Student: How does this 74-residue minibinder sit on its target, a bacterial arylmalonate decarboxylase?

Target: MKAVSLYSPYGWKAKIGLIVPSTNTINEPEFWRLASDGVTIHTARALLLGPATEASYFAMAAAVDGAAEEIATAEVDVVAYGCTSGSIICPLPELIQNMAEKTGRPAIATAGAVVAALRALGVTRIALGTPYVDFVNQAEVKFLEDYGFSVTSMHGLELGQTQEERRGIGRVPPEAVFRMARAIDRPDAQAIFISCTNLATLDVIADIERELGKPVVTSNQACFWACMRLLGLKTPTVGYGTLLEHYLDPIGPADWAVAPPTRKAA

Starting design: MSEFRKKILKAYERFVEIIKGLSDDQRYEKKRQFYRNMIKFKKLREDSGEITEAEEIEKMEEFLDEVEEFAKKQ

Computed backbone of the complex, before any changes:
Amino acid sequence: MKAVSLYSPYGWKAKIGLIVPSTNTINEPEFWRLASDGVTIHTARALLLGPATEASYFAMAAAVDGAAEEIATAEVDVVAYGCTSGSIICPLPELIQNMAEKTGRPAIATAGAVVAALRALGVTRIALGTPYVDFVNQAEVKFLEDYGFSVTSMHGLELGQTQEERRGIGRVPPEAVFRMARAIDRPDAQAIFISCTNLATLDVIADIERELGKPVVTSNQACFWACMRLLGLKTPTVGYGTLLEHYLDPIGPADWAVAPPTRKAA
Amino acid sequence: MSEFRKKILKAYERFVEIIKGLSDDQRYEKKRQFYRNMIKFKKLREDSGEITEAEEIEKMEEFLDEVEEFAKKQ
């Protein structure tokens, strides 16, 4: 007998494919908390082993290809790579393009979502908070500068050198994130960016915005935001900062497609 | 960690060392080439079975030899 019903209580508005580093325990729960009725999160994991090095990030990026293939079989509507540092250290355009080609769907990586979010907010001077070690933080500052942003202040929690420390990022209490945001704020910063998809941030975004009077962008907030905007969904998500409440226009590749502008004409 | 994963990670570590002395623009472009080759060789093994794990490492090392030659000219 042919089923007449096309109804499902899950994913009827959107199915978001989310690829996370294998040690990450925060990205998926935060996406589920942001998901409105009819939006579902479908997660695959990219293996991340060993110390925090550029080589380990490349190895994880190689695993993203297989994770995208797996998620593609679920016919998700959009695919996100849930690693801020990985999408900064590895080439952002190729990461996004490969996921899009593999799935046949719009794709985003977290660093691209952050760029799009900051551009939507119209800010260029940002205060940066991270849980990372120095080489990752320096790569992030360079990345942001290459995309036209100025980092007014930066603080890193110096976690993630080892695999145990990376898992420990997920245990940083939101209150510590709030204190970090306050400590990095400067009068000339237009927004606060809290970087990392394995850092629990949702409980404090609104409080930070209220305390500092400035927009807050977090990696998971921006990445979820980008997924919804890529799908053309204008549903606001209330309680998690002005980005998700008021910046609801569609986005596309032009909002993050620019490679770092180091170009002299060839 | 399997022997293959150890060897492929060492190849990636070699890449990172080779490009350290390049300019920012050159490092960026070599990372793009590296990513594309990494995915291409992985697909040859995983999707089509055309090459073995050992051959994937060989192809990556051949690419790294080319990058190293490029870096020496800088």

Tutor: Two binder helices form the interface. Tyr12, Phe15 and Val16 from the first and Lys31 and Phe34 from the second gather around the target's Phe58. The second helix also supplies salt bridges: Asp24 to target Lys142, Lys31 to target Glu54, Arg32 and Arg36 to target Glu94, and Asp47 to target Lys102. These structures and every effect on binding come from computation, not experiment. Each variant is made from the best binder so far, the reference, and compared with it.

Student: Is the variant with D25V and R32G worth pursuing?

Tutor: Yes, it is predicted to bind better, and it becomes the reference. In the second helix, Gly32 gives up the salt bridge to target Glu94, and Val25 loses a faint contact with target Thr262. Elsewhere, binder Arg5 now rests against target Leu49. The contacts don't readily explain the gain, and neither mutation can be credited alone.

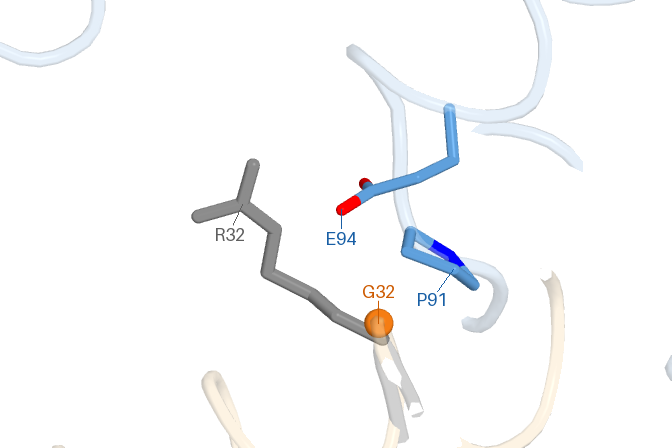
R32G beside target Pro91 and Glu94, with the old side chain gray, the new residue orange and the target's residues blue. Here and below, any dashes link polar atoms that lie close in one sampled model; some don't hold up in repeat predictions, and the text doesn't count them.

Student: Should Y28H with R36E be considered an upgrade or a downgrade?

Tutor: A large predicted downgrade. In the reference, binder Tyr28 grazes target Pro93 and Val258, while Arg36 pairs with target Glu94. Glutamate there would plausibly repel that partner, but the variant cannot be placed reliably, so its contacts are unknown.

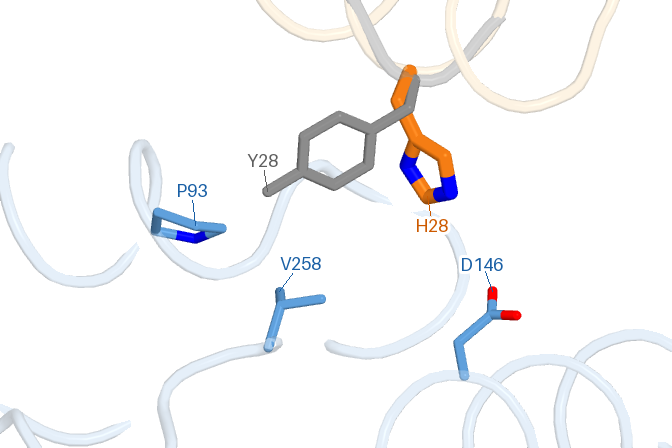
Y28H laid onto the reference pose, near target Pro93, Asp146 and Val258.

Student: Does the variant with E13Q and M38S bind more tightly or more loosely?

Tutor: Far more loosely, by prediction. Gln13 lies against target Ala55 just as glutamate does, but Ser38 loses methionine's hold on target Ala61 and Ala62. Other contacts shift too, with binder Val16 leaving target Phe58. Serine is probably too short and polar to cover those alanines.

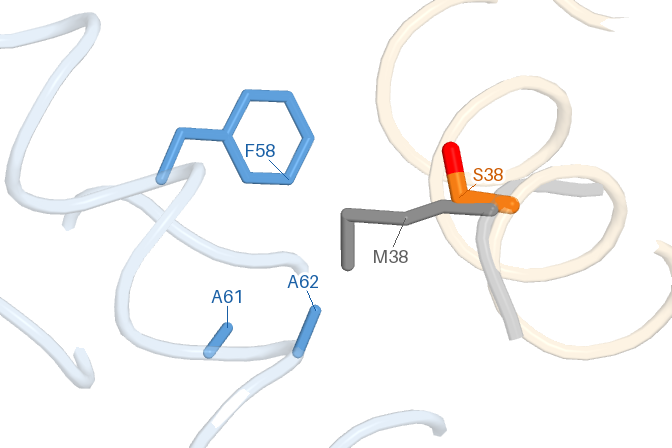
M38S with target Phe58, Ala61 and Ala62.

Student: How do F34D and R36K alter recognition of the target?

Tutor: Predicted recognition worsens sharply, and no dependable pose emerges. Binder Phe34 normally leans on target Phe58, and burying a charged aspartate beside that ring is likely costly. Lys36 keeps the positive charge that pairs with target Glu94, so it looks the milder change, though it isn't tested alone.

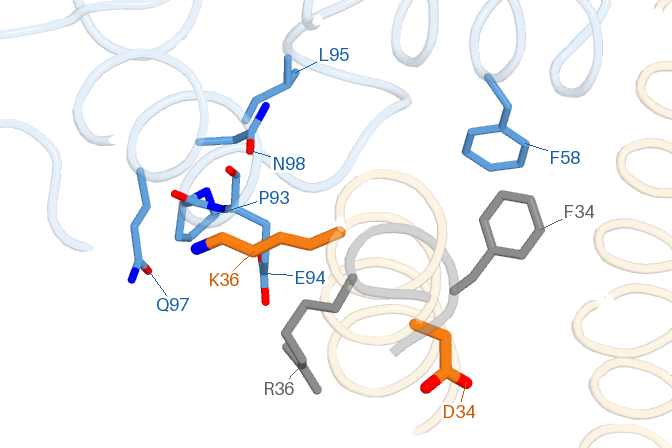
F34D and R36K laid onto the reference pose, near target Phe58 and Glu94.

Student: Is K31Q with G32E worth pursuing?

Tutor: No, it is expected to bind far worse, and its placement is uncertain. In the reference, Lys31 forms a salt bridge with target Glu54 and a hydrogen bond to the backbone of target Ile89. Glutamine removes the charge, while Glu32 would bring an acid near target Glu94. Both seem ill suited to this acidic surface.

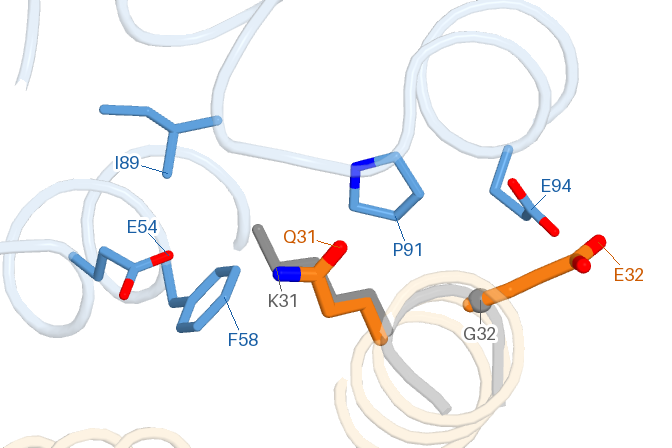
K31Q and G32E laid onto the reference pose, near target Glu54, Ile89 and Glu94.

Student: Is R5K with D24S a step up or down?

Tutor: A long step down in the predictions. Lys5, in the first helix, loses arginine's packing on target Leu49. Ser24 only brushes target Lys142, where aspartate makes a salt bridge. Binder Met38 and Lys42 also slip from target Ala61 and Ala62, respectively, so the cost may be spread across the interface.

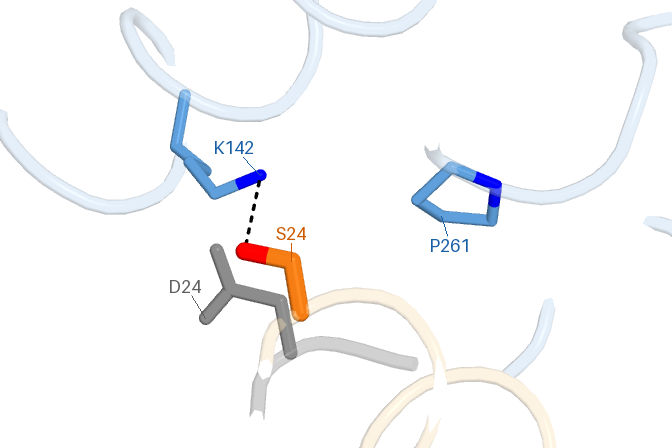
D24S with target Lys142 and Pro261.

Student: Do F15D and V16M tighten or loosen binding?

Tutor: They loosen it greatly in the model, leaving no trustworthy pose. Both original residues sit against target Phe58, and Val16 also meets target Glu54. I suspect the charge of Asp15 in a hydrophobic cluster, although the longer Met16 could also crowd it.

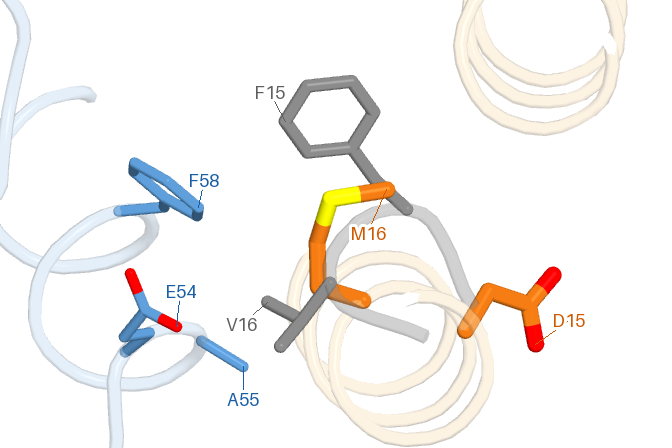
F15D and V16M laid onto the reference pose, near target Glu54, Ala55 and Phe58.

Student: What do G32R and F34L do to recognition?

Tutor: Predicted recognition improves, and both join D25V in the new reference. Restoring Arg32 recovers the salt bridge to target Glu94. Leu34 still packs against target Phe58, which binder Met38 now reaches as it leaves target Ala61. So position 34 apparently needs no aromatic ring, and the earlier gain need not have come from glycine at 32. The two mutations' shares remain unresolved.

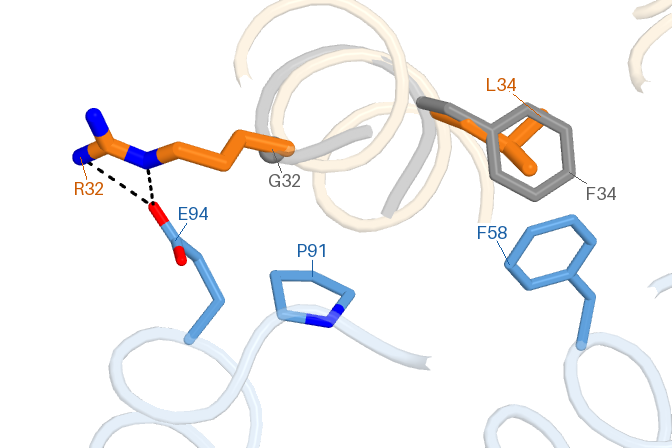
G32R and F34L with target Phe58, Pro91 and Glu94.

Student: Is the variant with K31R and K43Y worth keeping?

Tutor: No, it is predicted to bind worse. Arg31 keeps the contacts with target Glu54 and Phe58 but loses the hydrogen bond to the backbone of target Ile89, perhaps because its broader tip fits differently. Binder Val16 also loses packing on target Phe58, and Asp24 on target Lys142. Neither lysine nor tyrosine at 43 touches the target steadily.

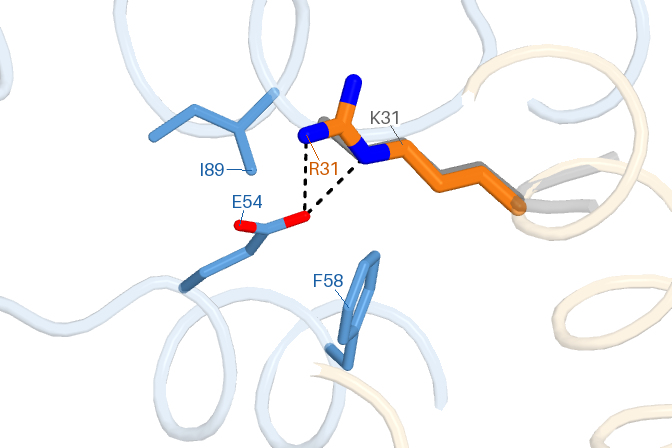
K31R with target Glu54, Phe58 and Ile89.

Student: Does L34V with M38D count as an upgrade or a downgrade?

Tutor: A severe computed downgrade, with no reliable placement. The reference covers target Phe58 with Leu34 and Met38, the latter also touching target Ala62. Valine shortens one side chain and aspartate charges the other, which probably undoes that nonpolar cover.

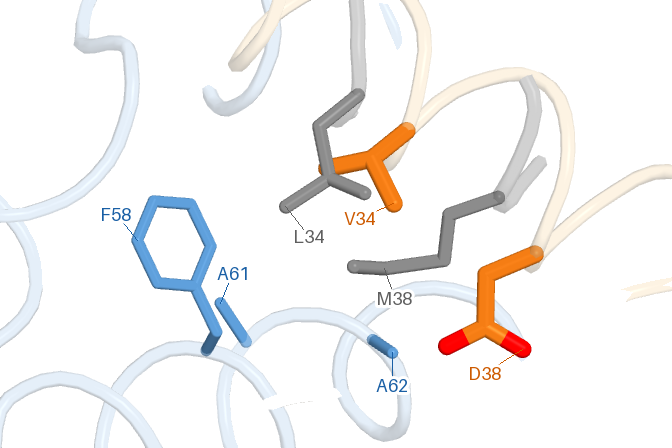
L34V and M38D with target Phe58, Ala61 and Ala62.

Student: Does Y35I with M38L bind more tightly or more loosely?

Tutor: Neither; it is predicted to bind about as well, so the reference stays. Binder Tyr35 spans target Ala61, Pro91, Glu94 and Leu95 and hydrogen-bonds to Asn98, whereas Ile35 meets target Cys90 and Glu94. Binder Tyr28, Lys31 and Arg32 close onto target Pro91, while Leu38 keeps target Ala62 but loses Phe58. Gains and losses may cancel.

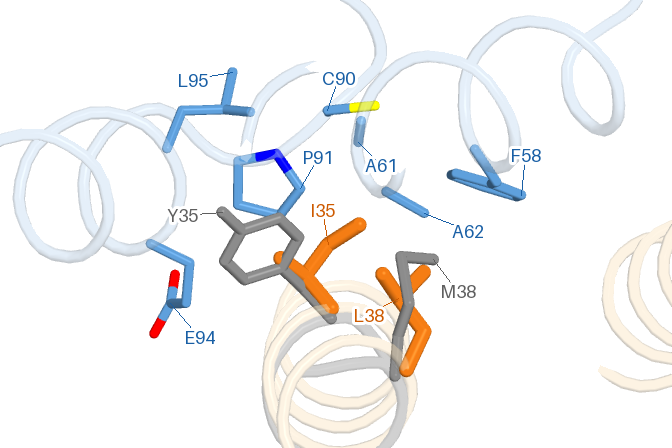
Y35I and M38L with target Phe58, Ala62, Cys90 and Glu94.

Student: How does recognition change with Y12E and D24P?

Tutor: It is predicted to worsen greatly, and the pose becomes uncertain. Glu12 removes a ring that lies across target Ala55, Phe58 and Ala59. Pro24 removes the charge that pairs with target Lys142 and constrains the binder's backbone. Either could be responsible.

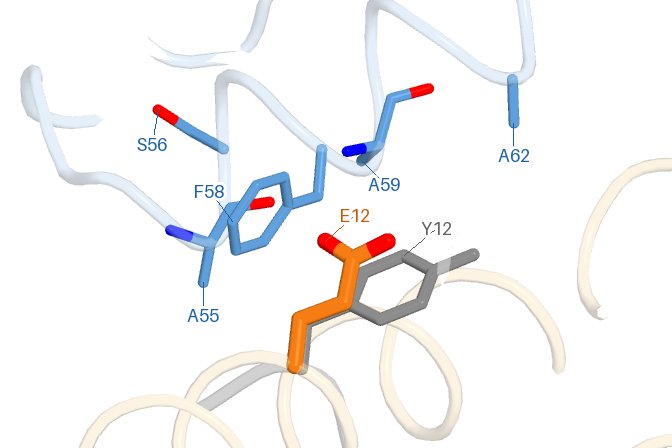
Y12E laid onto the reference pose, near target Ala55, Phe58 and Ala59.

Student: Is Y35I with K43R worth pursuing?

Tutor: Yes, modelled binding is better, and both mutations enter the reference. Ile35 nestles against target Cys90, Pro91 and Glu94. Where Lys43 has no steady partner, Arg43 forms salt bridges with target Asp65 and Glu101 and a hydrogen bond to the backbone of target Asn98, despite the nearby positive charge of target Lys102. Since Y35I with M38L only breaks even, the difference likely lies in gaining Arg43, keeping Met38, or both.

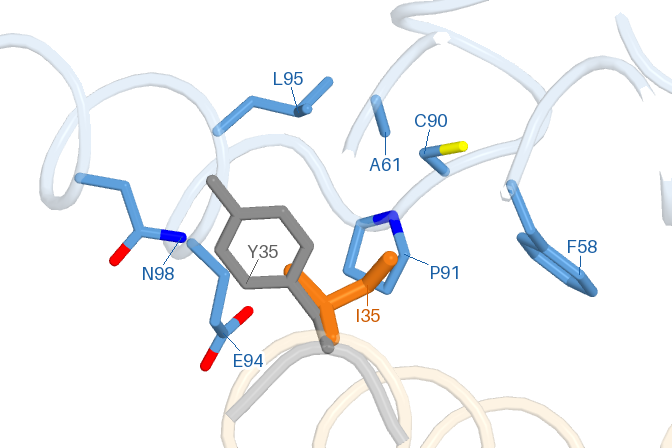
Y35I with target Cys90, Pro91, Glu94 and Asn98.

Student: Is F15L with Y28F an upgrade or a downgrade?

Tutor: A large predicted downgrade, conservative as both look. Leu15 scarcely reaches target Phe58, while Phe28 keeps tyrosine's packing on target Pro91. Binder Met38 also leaves target Phe58, and Arg5 leaves target Leu49. Thinner packing around Phe58 is a likely cause, though the lost hydroxyl could matter too.

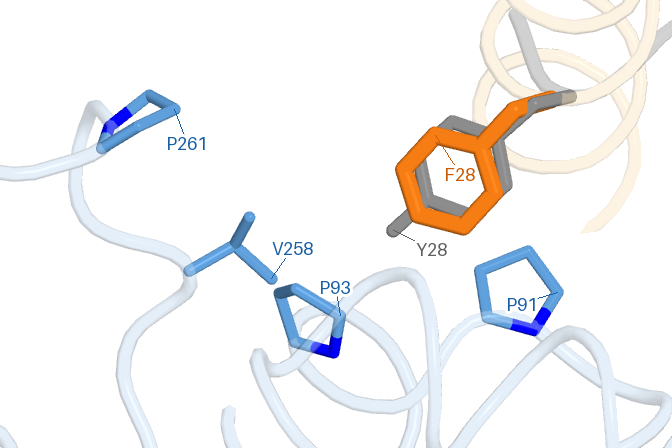
Y28F with target Pro91, Pro93, Val258 and Pro261.

Student: Is binding tighter or looser with Y28E and M38F?

Tutor: Much looser, as computed. Glu28 only skims target Pro91, and Phe38 loses methionine's contacts with target Phe58 and Ala62. Binder Ile35 also parts from target Cys90. Hydrophobicity alone may not suffice at 38, where a flexible chain could fit better than a rigid ring.

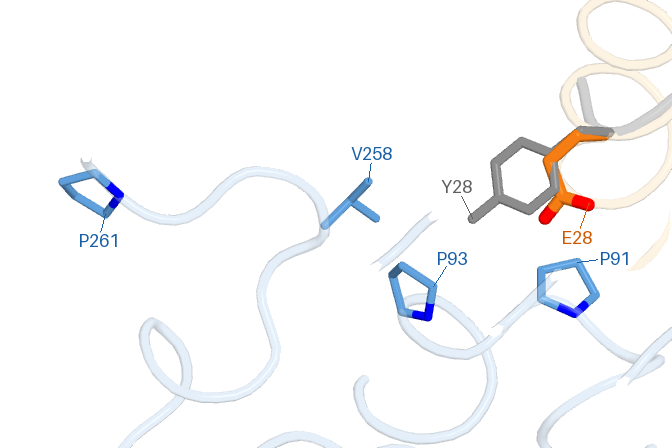
Y28E with target Pro91, Pro93, Val258 and Pro261.

Student: How do Y12K and K42Y affect recognition?

Tutor: Predicted recognition falls steeply, with no convincing pose. Binder Lys42 normally lies along target Ala62 and Asp65, and tyrosine removes its positive charge beside that acid. Tyr12 has now given way to either charge with similar results, suggesting its ring matters at target Phe58, though both variants carry another mutation.

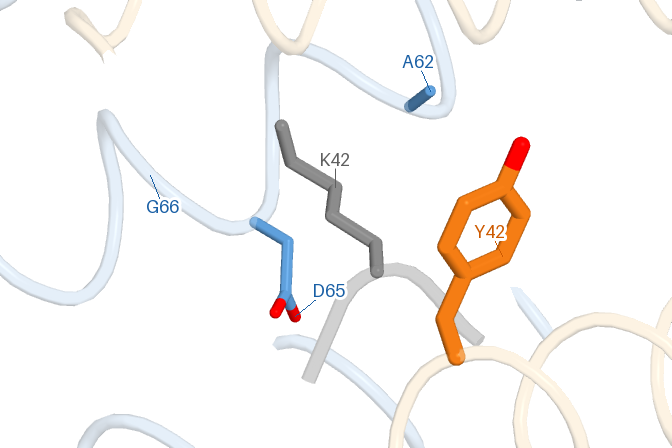
K42Y laid onto the reference pose, near target Ala62, Asp65 and Gly66.

Student: Is K42R with R43K worth taking forward?

Tutor: No, it is expected to bind far worse, despite an unchanged net charge. Arg42 merely grazes target Ala62, and Lys43 loses arginine's links to target Asp65, Glu101 and Asn98. Arginine's longer reach and forked tip probably let it join partners that lysine cannot.

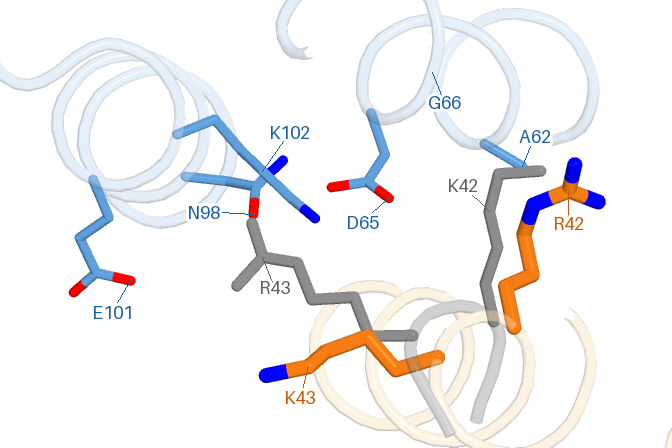
K42R and R43K with target Ala62, Asp65, Asn98 and Glu101.

Student: Which design comes out best overall?

Tutor: The one carrying D25V, F34L, Y35I and K43R, with Arg32 restored. It is predicted to bind far better than the start, and its interface is modelled with confidence.

Final design: MSEFRKKILKAYERFVEIIKGLSDVQRYEKKRQLIRNMIKFKRLREDSGEITEAEEIEKMEEFLDEVEEFAKKQ

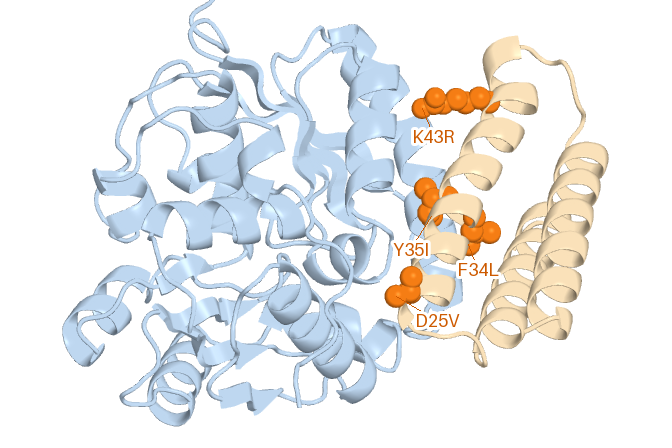
The final complex, with the target pale blue, the binder pale orange and the side chains that differ from the start as orange spheres.

Student: What does this target want from a binder?

Tutor: The predictions favor close hydrophobic packing around target Phe58, supplied by the binder's aromatic Tyr12 and Phe15, Leu34 and flexible Met38. Beside that cluster, binder Tyr28 and Ile35 cover target Pro91, and Arg5 rests on target Leu49.

They also favor well-placed complementary charges: Lys31 for target Glu54, Arg32 and Arg36 for target Glu94, Lys42 beside target Asp65, Arg43 between target Asp65 and Glu101, and Asp24 near target Lys142. Of these, Arg32 looks negotiable, since one improved variant lacks it.

They disfavor charged or small polar residues in the Phe58 cluster, acids facing target Glu94, and casual swaps between lysine and arginine. Because the mutations come in pairs, each preference at a single position remains an inference.